# Mutations in a nanobody designed against CreB

The target is the transcriptional regulatory protein CreB from Chloroflexota, possibly a single domain of it: MSHILLVEDNQGQADMIIHVLSASGYEVKHALRGLDGAKMARTDRPDLILMDFNLPDIDGRTLAMLLKKQLGDADAPPIVACTARVSANEKHIAKHFGCADFLGKPFTPEELLTVVGRFIPLPGDFKTERKNGDVGQNAR

The starting nanobody is: QLQLVESGGGLVQAGGSLRLSCTASGSTYVMGWFRQGPGKEREFVAVISSTGFSTYYADSVKGRFTISRDNAKNTLYLQMNSLKSEDTAVYYCAARKSPAVATRVWGKGTRVTVSS

A model of the two together, with the target as the first chain:
Amino acid sequence: MSHILLVEDNQGQADMIIHVLSASGYEVKHALRGLDGAKMARTDRPDLILMDFNLPDIDGRTLAMLLKKQLGDADAPPIVACTARVSANEKHIAKHFGCADFLGKPFTPEELLTVVGRFIPLPGDFKTERKNGDVGQNAR
Amino acid sequence: QLQLVESGGGLVQAGGSLRLSCTASGSTYVMGWFRQGPGKEREFVAVISSTGFSTYYADSVKGRFTISRDNAKNTLYLQMNSLKSEDTAVYYCAARKSPAVATRVWGKGTRVTVSS
């Protein structure tokens, strides 16, 4: 099962993100502070990191660089910046600091799942059984 | 409607290599390879995220098979090396159109026969 680390200081926003991702079958672990998130990632490496750039203890851009260095550039999980700052300049800045993608707030459940699915599959994507509505010519 | 067409199957000797392709008629999301051997149930082979960032394999094929995709060509690949007779199967491509749609589209399959 895929494991996502969420670094988000707003518990209400975190609860909504966790609800959407958990309903799709992801396991989510949550840190309220950036440095706690770094410790969690070191002790239990996630498949993807979602993090807000506005954290109470460390700038999220600085945290992204720390995580990449800490986890090894080649082996680091993808980091998705999740922030209200949505300009094209902010996207360039996030990528410069090592983020793989950017998710502007506010976002819909579909937007969240779209970004996550760029990097990790849903648990159901491993299933061999056809679900209602699966369509294949001659292949069932 | 999204359609998937597999190609590249054939007869190959054990220890040999073969490359499968799956061309989609339009944009896809997560894609994967599955297979069904004679008298067996369909089984998972490999899956790849929509950008290709992450890949996952069945234990039986790890280290021998490589899944990849070229999104500019709407094409999924499976490079199969060190083939064994147990790899004999019809190989199916599967894809989802979007993250929110649980249904998958399946190709018709391409047959791979590994002779010893």

In the starting complex, the nanobody covers the target's helical stretch from Leu113 to Phe119 and the segment that follows, through Pro121, Asp125 and Phe126 to Thr128. The site offers nonpolar side chains to lie against and exposed backbone for hydrogen bonding. Residues are numbered sequentially along each chain, not by an antibody scheme.

Each candidate is compared with the parent sequence, meaning the best design so far, and every mutation is in the binder. All structures and outcomes here are computed predictions about the interface, not measurements.

## Phe53 to Arg

Changing Phe53 to Arg is predicted to be very harmful. The phenyl ring rests against the target's Pro78 and Phe119, and with arginine the model finds no reliable binding arrangement. A charged group probably suits this nonpolar patch poorly.

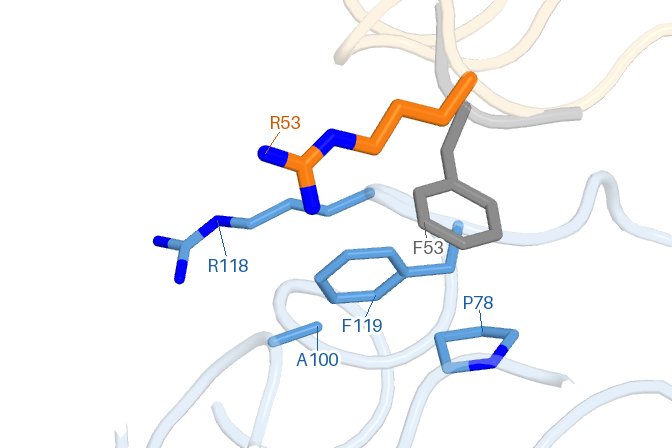
Phe53 to Arg, overlaid on the parent's pose near target Pro78 and Phe119, with the old side chain gray, the new one orange and target residues blue. Here and below, any dashes link polar atoms that lie close in one sampled model; the text goes by what most predictions agree on, which may be fewer bonds.

## Arg104 to Lys

The Arg104 to Lys candidate ranks worse. Lysine keeps arginine's hydrogen bond to the backbone of target Lys127, adds one to Gly124 and touches Asp125. Elsewhere, binder Ser50 loses its backbone-to-backbone bond with target Gly117. Keeping the positive charge is apparently not enough, though the local contacts do not explain the decline.

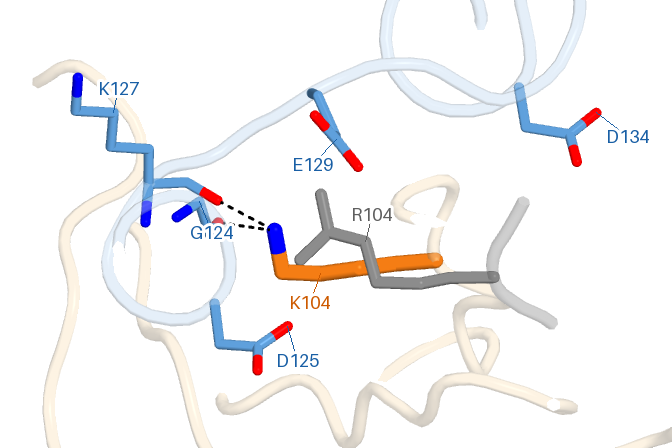
Arg104 to Lys, beside target Gly124, Asp125 and Lys127.

## Tyr29 to Ser and Phe53 to Ile

Together, Tyr29 to Ser and Phe53 to Ile are predicted to be harmless but no improvement, so the parent sequence stays. Tyrosine contacts target Thr114 and Gly117 and hydrogen-bonds to the backbone of Leu113 and Gly117, whereas serine only grazes Gly117. Isoleucine, still nonpolar, holds target Phe119 but lets go of Pro78. Backbone bonds elsewhere are both lost and gained, and new ones from binder Ser50 and Arg104 may compensate.

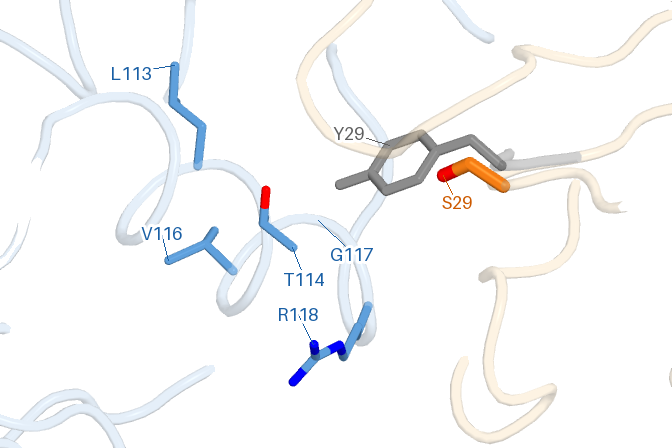
Tyr29 to Ser, beside target Leu113, Thr114 and Gly117.

## Tyr29 to Trp and Ser50 to Arg

Pairing Tyr29 to Trp with Ser50 to Arg is expected to hurt badly. Both original residues hydrogen-bond to the backbone of target Gly117, and the mutant cannot be placed with confidence. Added bulk or charge beside the helix could be responsible, but the two mutations cannot be separated.

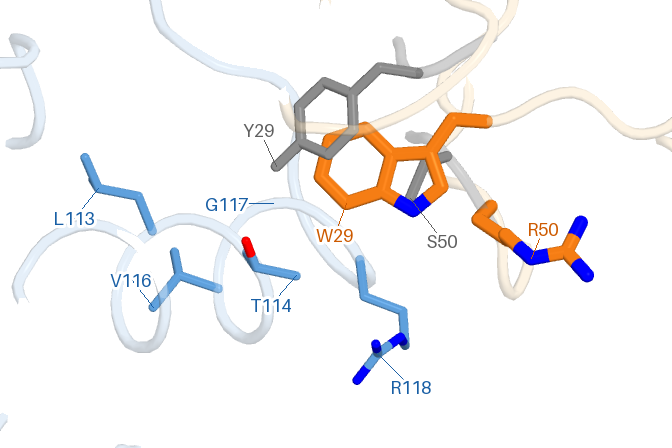
Tyr29 to Trp and Ser50 to Arg, near target Thr114, Gly117 and Arg118.

## Tyr56 to Phe and Arg104 to Ser

With Tyr56 to Phe and Arg104 to Ser, the nanobody is far less likely to bind, by the model. In the parent sequence, Tyr56 lies against target Pro121 and Phe126, while Arg104 reaches the backbone of target Lys127. The candidate gives up a hydroxyl and a long hydrogen-bond donor, and yields no dependable complex to show which matters more.

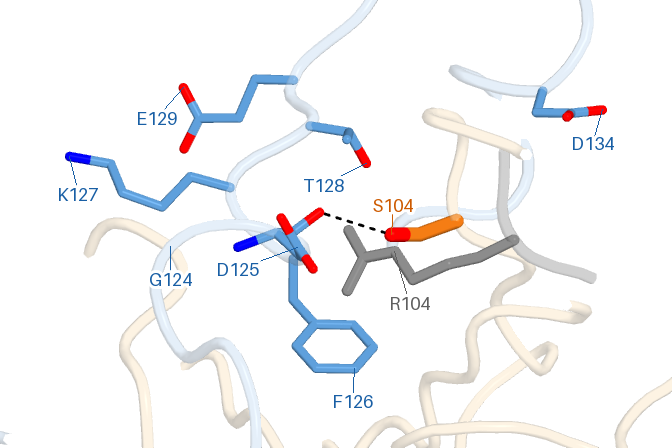
Arg104 to Ser, along target Gly124 through Glu129.

## Val30 to Lys and Tyr56 to Phe

Combining Val30 to Lys with Tyr56 to Phe ranks far worse. Valine sits against target Pro121 and Asp125, with the tyrosine also touching Pro121, and the mutant's placement is uncertain. Lysine may fit poorly despite the nearby acid. However, Tyr56 to Phe appears in both this pair and the previous one, so the missing hydroxyl is also a suspect.

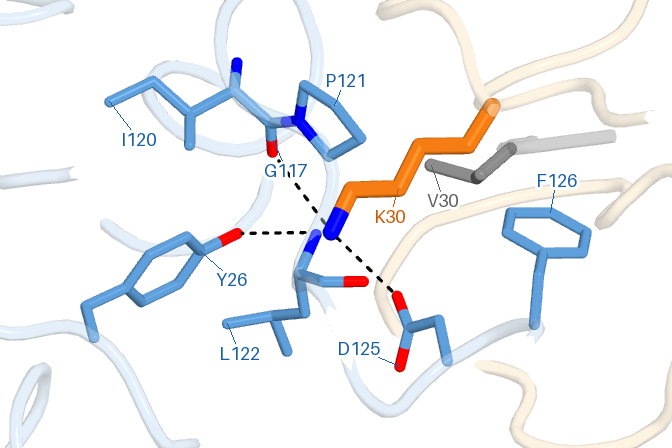
Val30 to Lys, near target Pro121, Leu122 and Asp125.

## Gly52 to Asp

Gly52 to Asp is predicted to weaken binding greatly. Glycine hardly meets target Arg118, so lost contacts do not explain why no convincing complex emerges. The binder loop may need glycine's flexibility or small size.

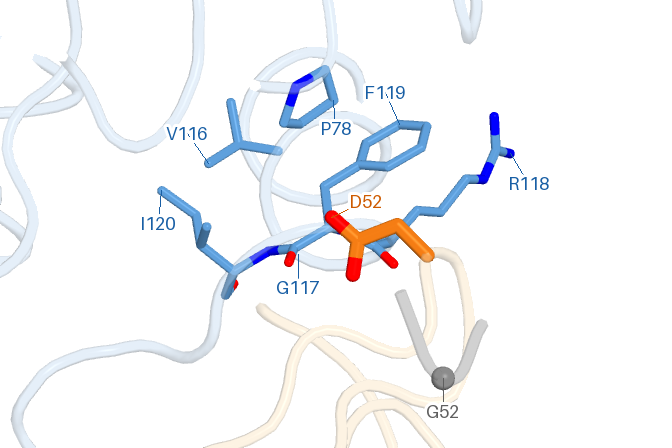
Gly52 to Asp, overlaid on the parent's pose near target Arg118 and Phe119.

## Thr51 to Asp

The model ranks Thr51 to Asp far worse. Threonine leans on target Arg118 and hydrogen-bonds to its backbone, while aspartate leaves the binding arrangement unresolved. An acid beside an arginine looks attractive, but aspartate cannot donate a hydrogen bond as threonine's hydroxyl can, which may matter more.

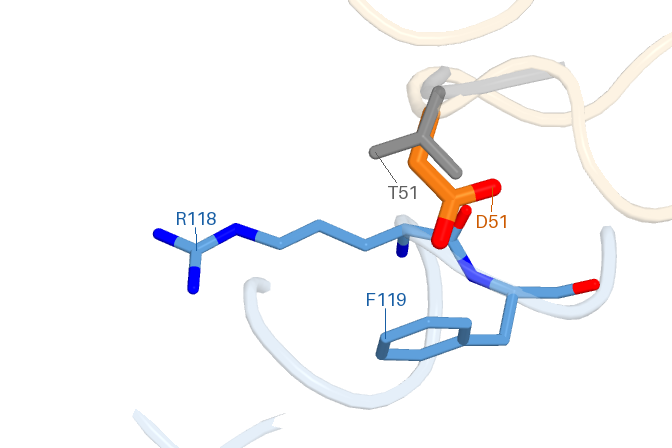
Thr51 to Asp, overlaid on the parent's pose beside target Arg118 and Phe119.

## Ser49 to Asn and Ala100 to Lys

Making both Ser49 to Asn and Ala100 to Lys is predicted to be very harmful. Serine bonds to the backbone of target Arg118 and nestles against Phe119 and Ile120, whereas binder Ala100 only brushes target Glu110. No trustworthy complex results. Crowding at position 49 is plausible, but the lysine could contribute.

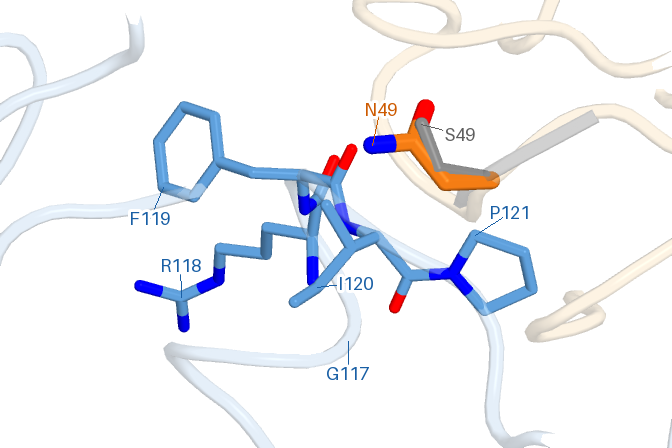
Ser49 to Asn, overlaid on the parent's pose near target Arg118, Phe119 and Ile120.

## Tyr56 to Leu

Tyr56 to Leu makes binding much less likely, by the model. Without the ring that meets target Pro121 and Phe126, the nanobody has no well-defined position. Nonpolar character alone seems insufficient here, and tyrosine's flat shape, its hydroxyl or both may be needed.

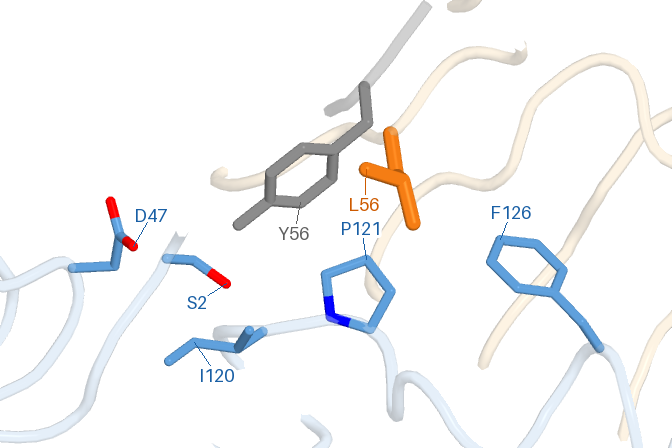
Tyr56 to Leu, near target Asp47, Pro121 and Phe126.

## Arg104 to His

Mutating Arg104 to His is expected to hurt severely. Arginine bonds to the backbone of target Lys127, and the histidine variant cannot be reliably positioned. Histidine is shorter and mostly uncharged, so the milder penalty for lysine suggests that reach and charge both count.

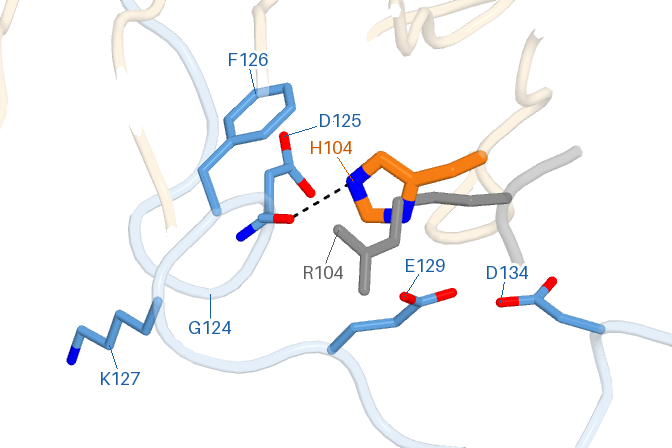
Arg104 to His, beside target Asp125, Lys127 and Glu129.

## Val30 to Met and Phe53 to Trp

The candidate with Val30 to Met and Phe53 to Trp ranks about level with the parent sequence and is not kept. Methionine preserves valine's contacts with target Pro121 and Asp125. Tryptophan retains target Pro78 and Phe119 and extends to the target's Pro77 and Ala100. Meanwhile, binder Tyr29 loses its hydrogen bonds to the helix, perhaps cancelling that gain.

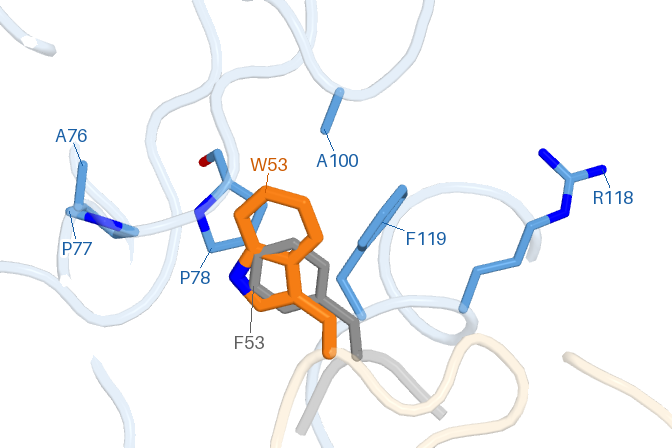
Phe53 to Trp, among target Pro77, Pro78, Ala100 and Phe119.

## Tyr29 to Phe

Tyr29 to Phe is predicted to be helpful, and this candidate becomes the parent sequence. The ring still lies on target Thr114 and Gly117, although the hydrogen bonds to the backbone of Leu113 and Gly117 disappear. A hydroxyl must shed water to form such bonds, and here they may not repay that cost.

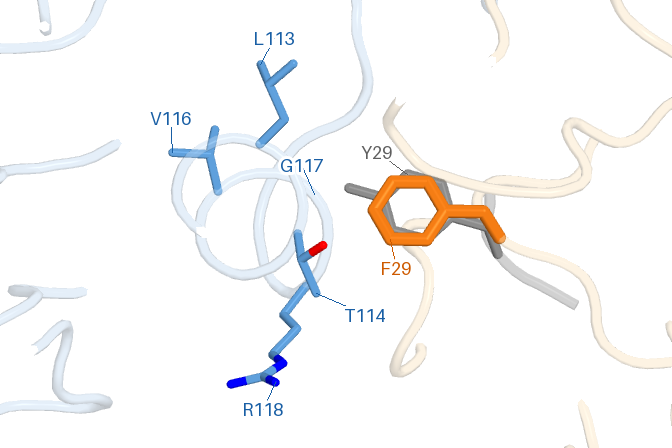
Tyr29 to Phe, beside target Leu113, Thr114 and Gly117.

## Phe53 to Arg, alongside Phe29

In the new parent sequence, Phe53 to Arg again ranks far worse. Replacing the ring that touches target Pro78 and Phe119 once more leaves no credible complex, supporting the inference that this patch prefers a nonpolar partner.

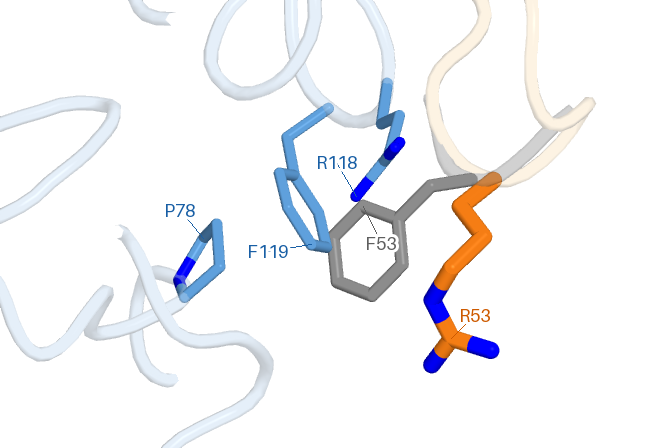
Phe53 to Arg, overlaid on the parent's pose near target Pro78, Arg118 and Phe119.

## Ser50 to Trp

Ser50 to Trp is predicted to strengthen binding and is carried forward. Serine's hydrogen bonds to target Gly117 give way to a backbone-to-backbone bond with Arg118, against which the tryptophan also rests. Binder Ser49 shifts its bond from target Arg118 to Phe119, and binder Thr51 gains a backbone bond to Arg118 and contact with Phe119. Although binder Val47 loses touch with target Pro121, the broad ring may seat the loop better on the helix.

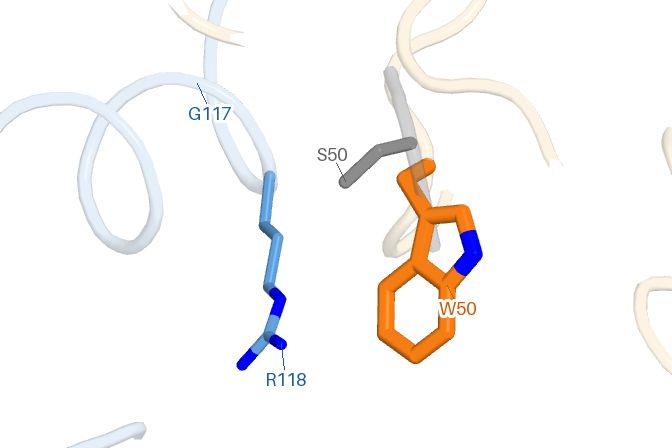
Ser50 to Trp, beside target Gly117 and Arg118.

## Phe53 to Trp and Ser54 to Phe

Adding Phe53 to Trp and Ser54 to Phe is expected to help, and both are kept. Tryptophan touches target Pro78, Ala100 and Phe119, just as Phe53 does in this parent sequence. Position 54 trades a hydrogen bond to the backbone of target Phe119 for wider contact, keeping Ile120 and adding Asp47, Pro121 and Phe126. Binder Tyr56 gives up its bond to target Asp47 and its contact with Pro121. Greater nonpolar coverage may explain the gain, but neither mutation can be credited alone.

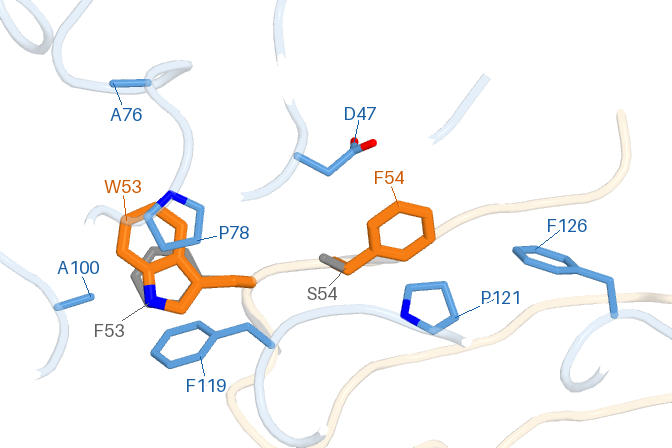
Phe53 to Trp and Ser54 to Phe, near target Asp47, Pro78, Phe119, Pro121 and Phe126.

## What CreB wants from a binder

The best design carries Tyr29 to Phe, Ser50 to Trp, Phe53 to Trp and Ser54 to Phe, and ranks far better than the start, with a confidently predicted interface.

Its sequence is: QLQLVESGGGLVQAGGSLRLSCTASGSTFVMGWFRQGPGKEREFVAVISWTGWFTYYADSVKGRFTISRDNAKNTLYLQMNSLKSEDTAVYYCAARKSPAVATRVWGKGTRVTVSS

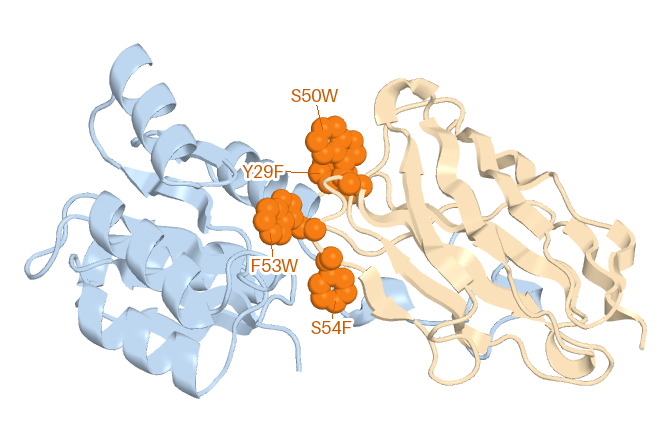
The final complex, with the target pale blue, the binder pale orange and side chains that differ from the start as orange spheres.

The predictions favor aromatic binder residues across this site: Phe29 and Trp50 on the target helix, Trp53 on the Pro78 and Phe119 patch, and Phe54 and Tyr56 around target Phe126. Binder Phe34, Phe44 and Val47 also meet Phe126, and binder Arg96 forms a salt bridge with target Asp125, though these positions are untested.

They also favor keeping the binder's Thr51 and Arg104 for hydrogen bonds to the target backbone, glycine at 52 and, less certainly, serine at 49. They argue against arginine at 53, aspartate at 51 or 52, leucine at 56, and lysine or histidine at 104.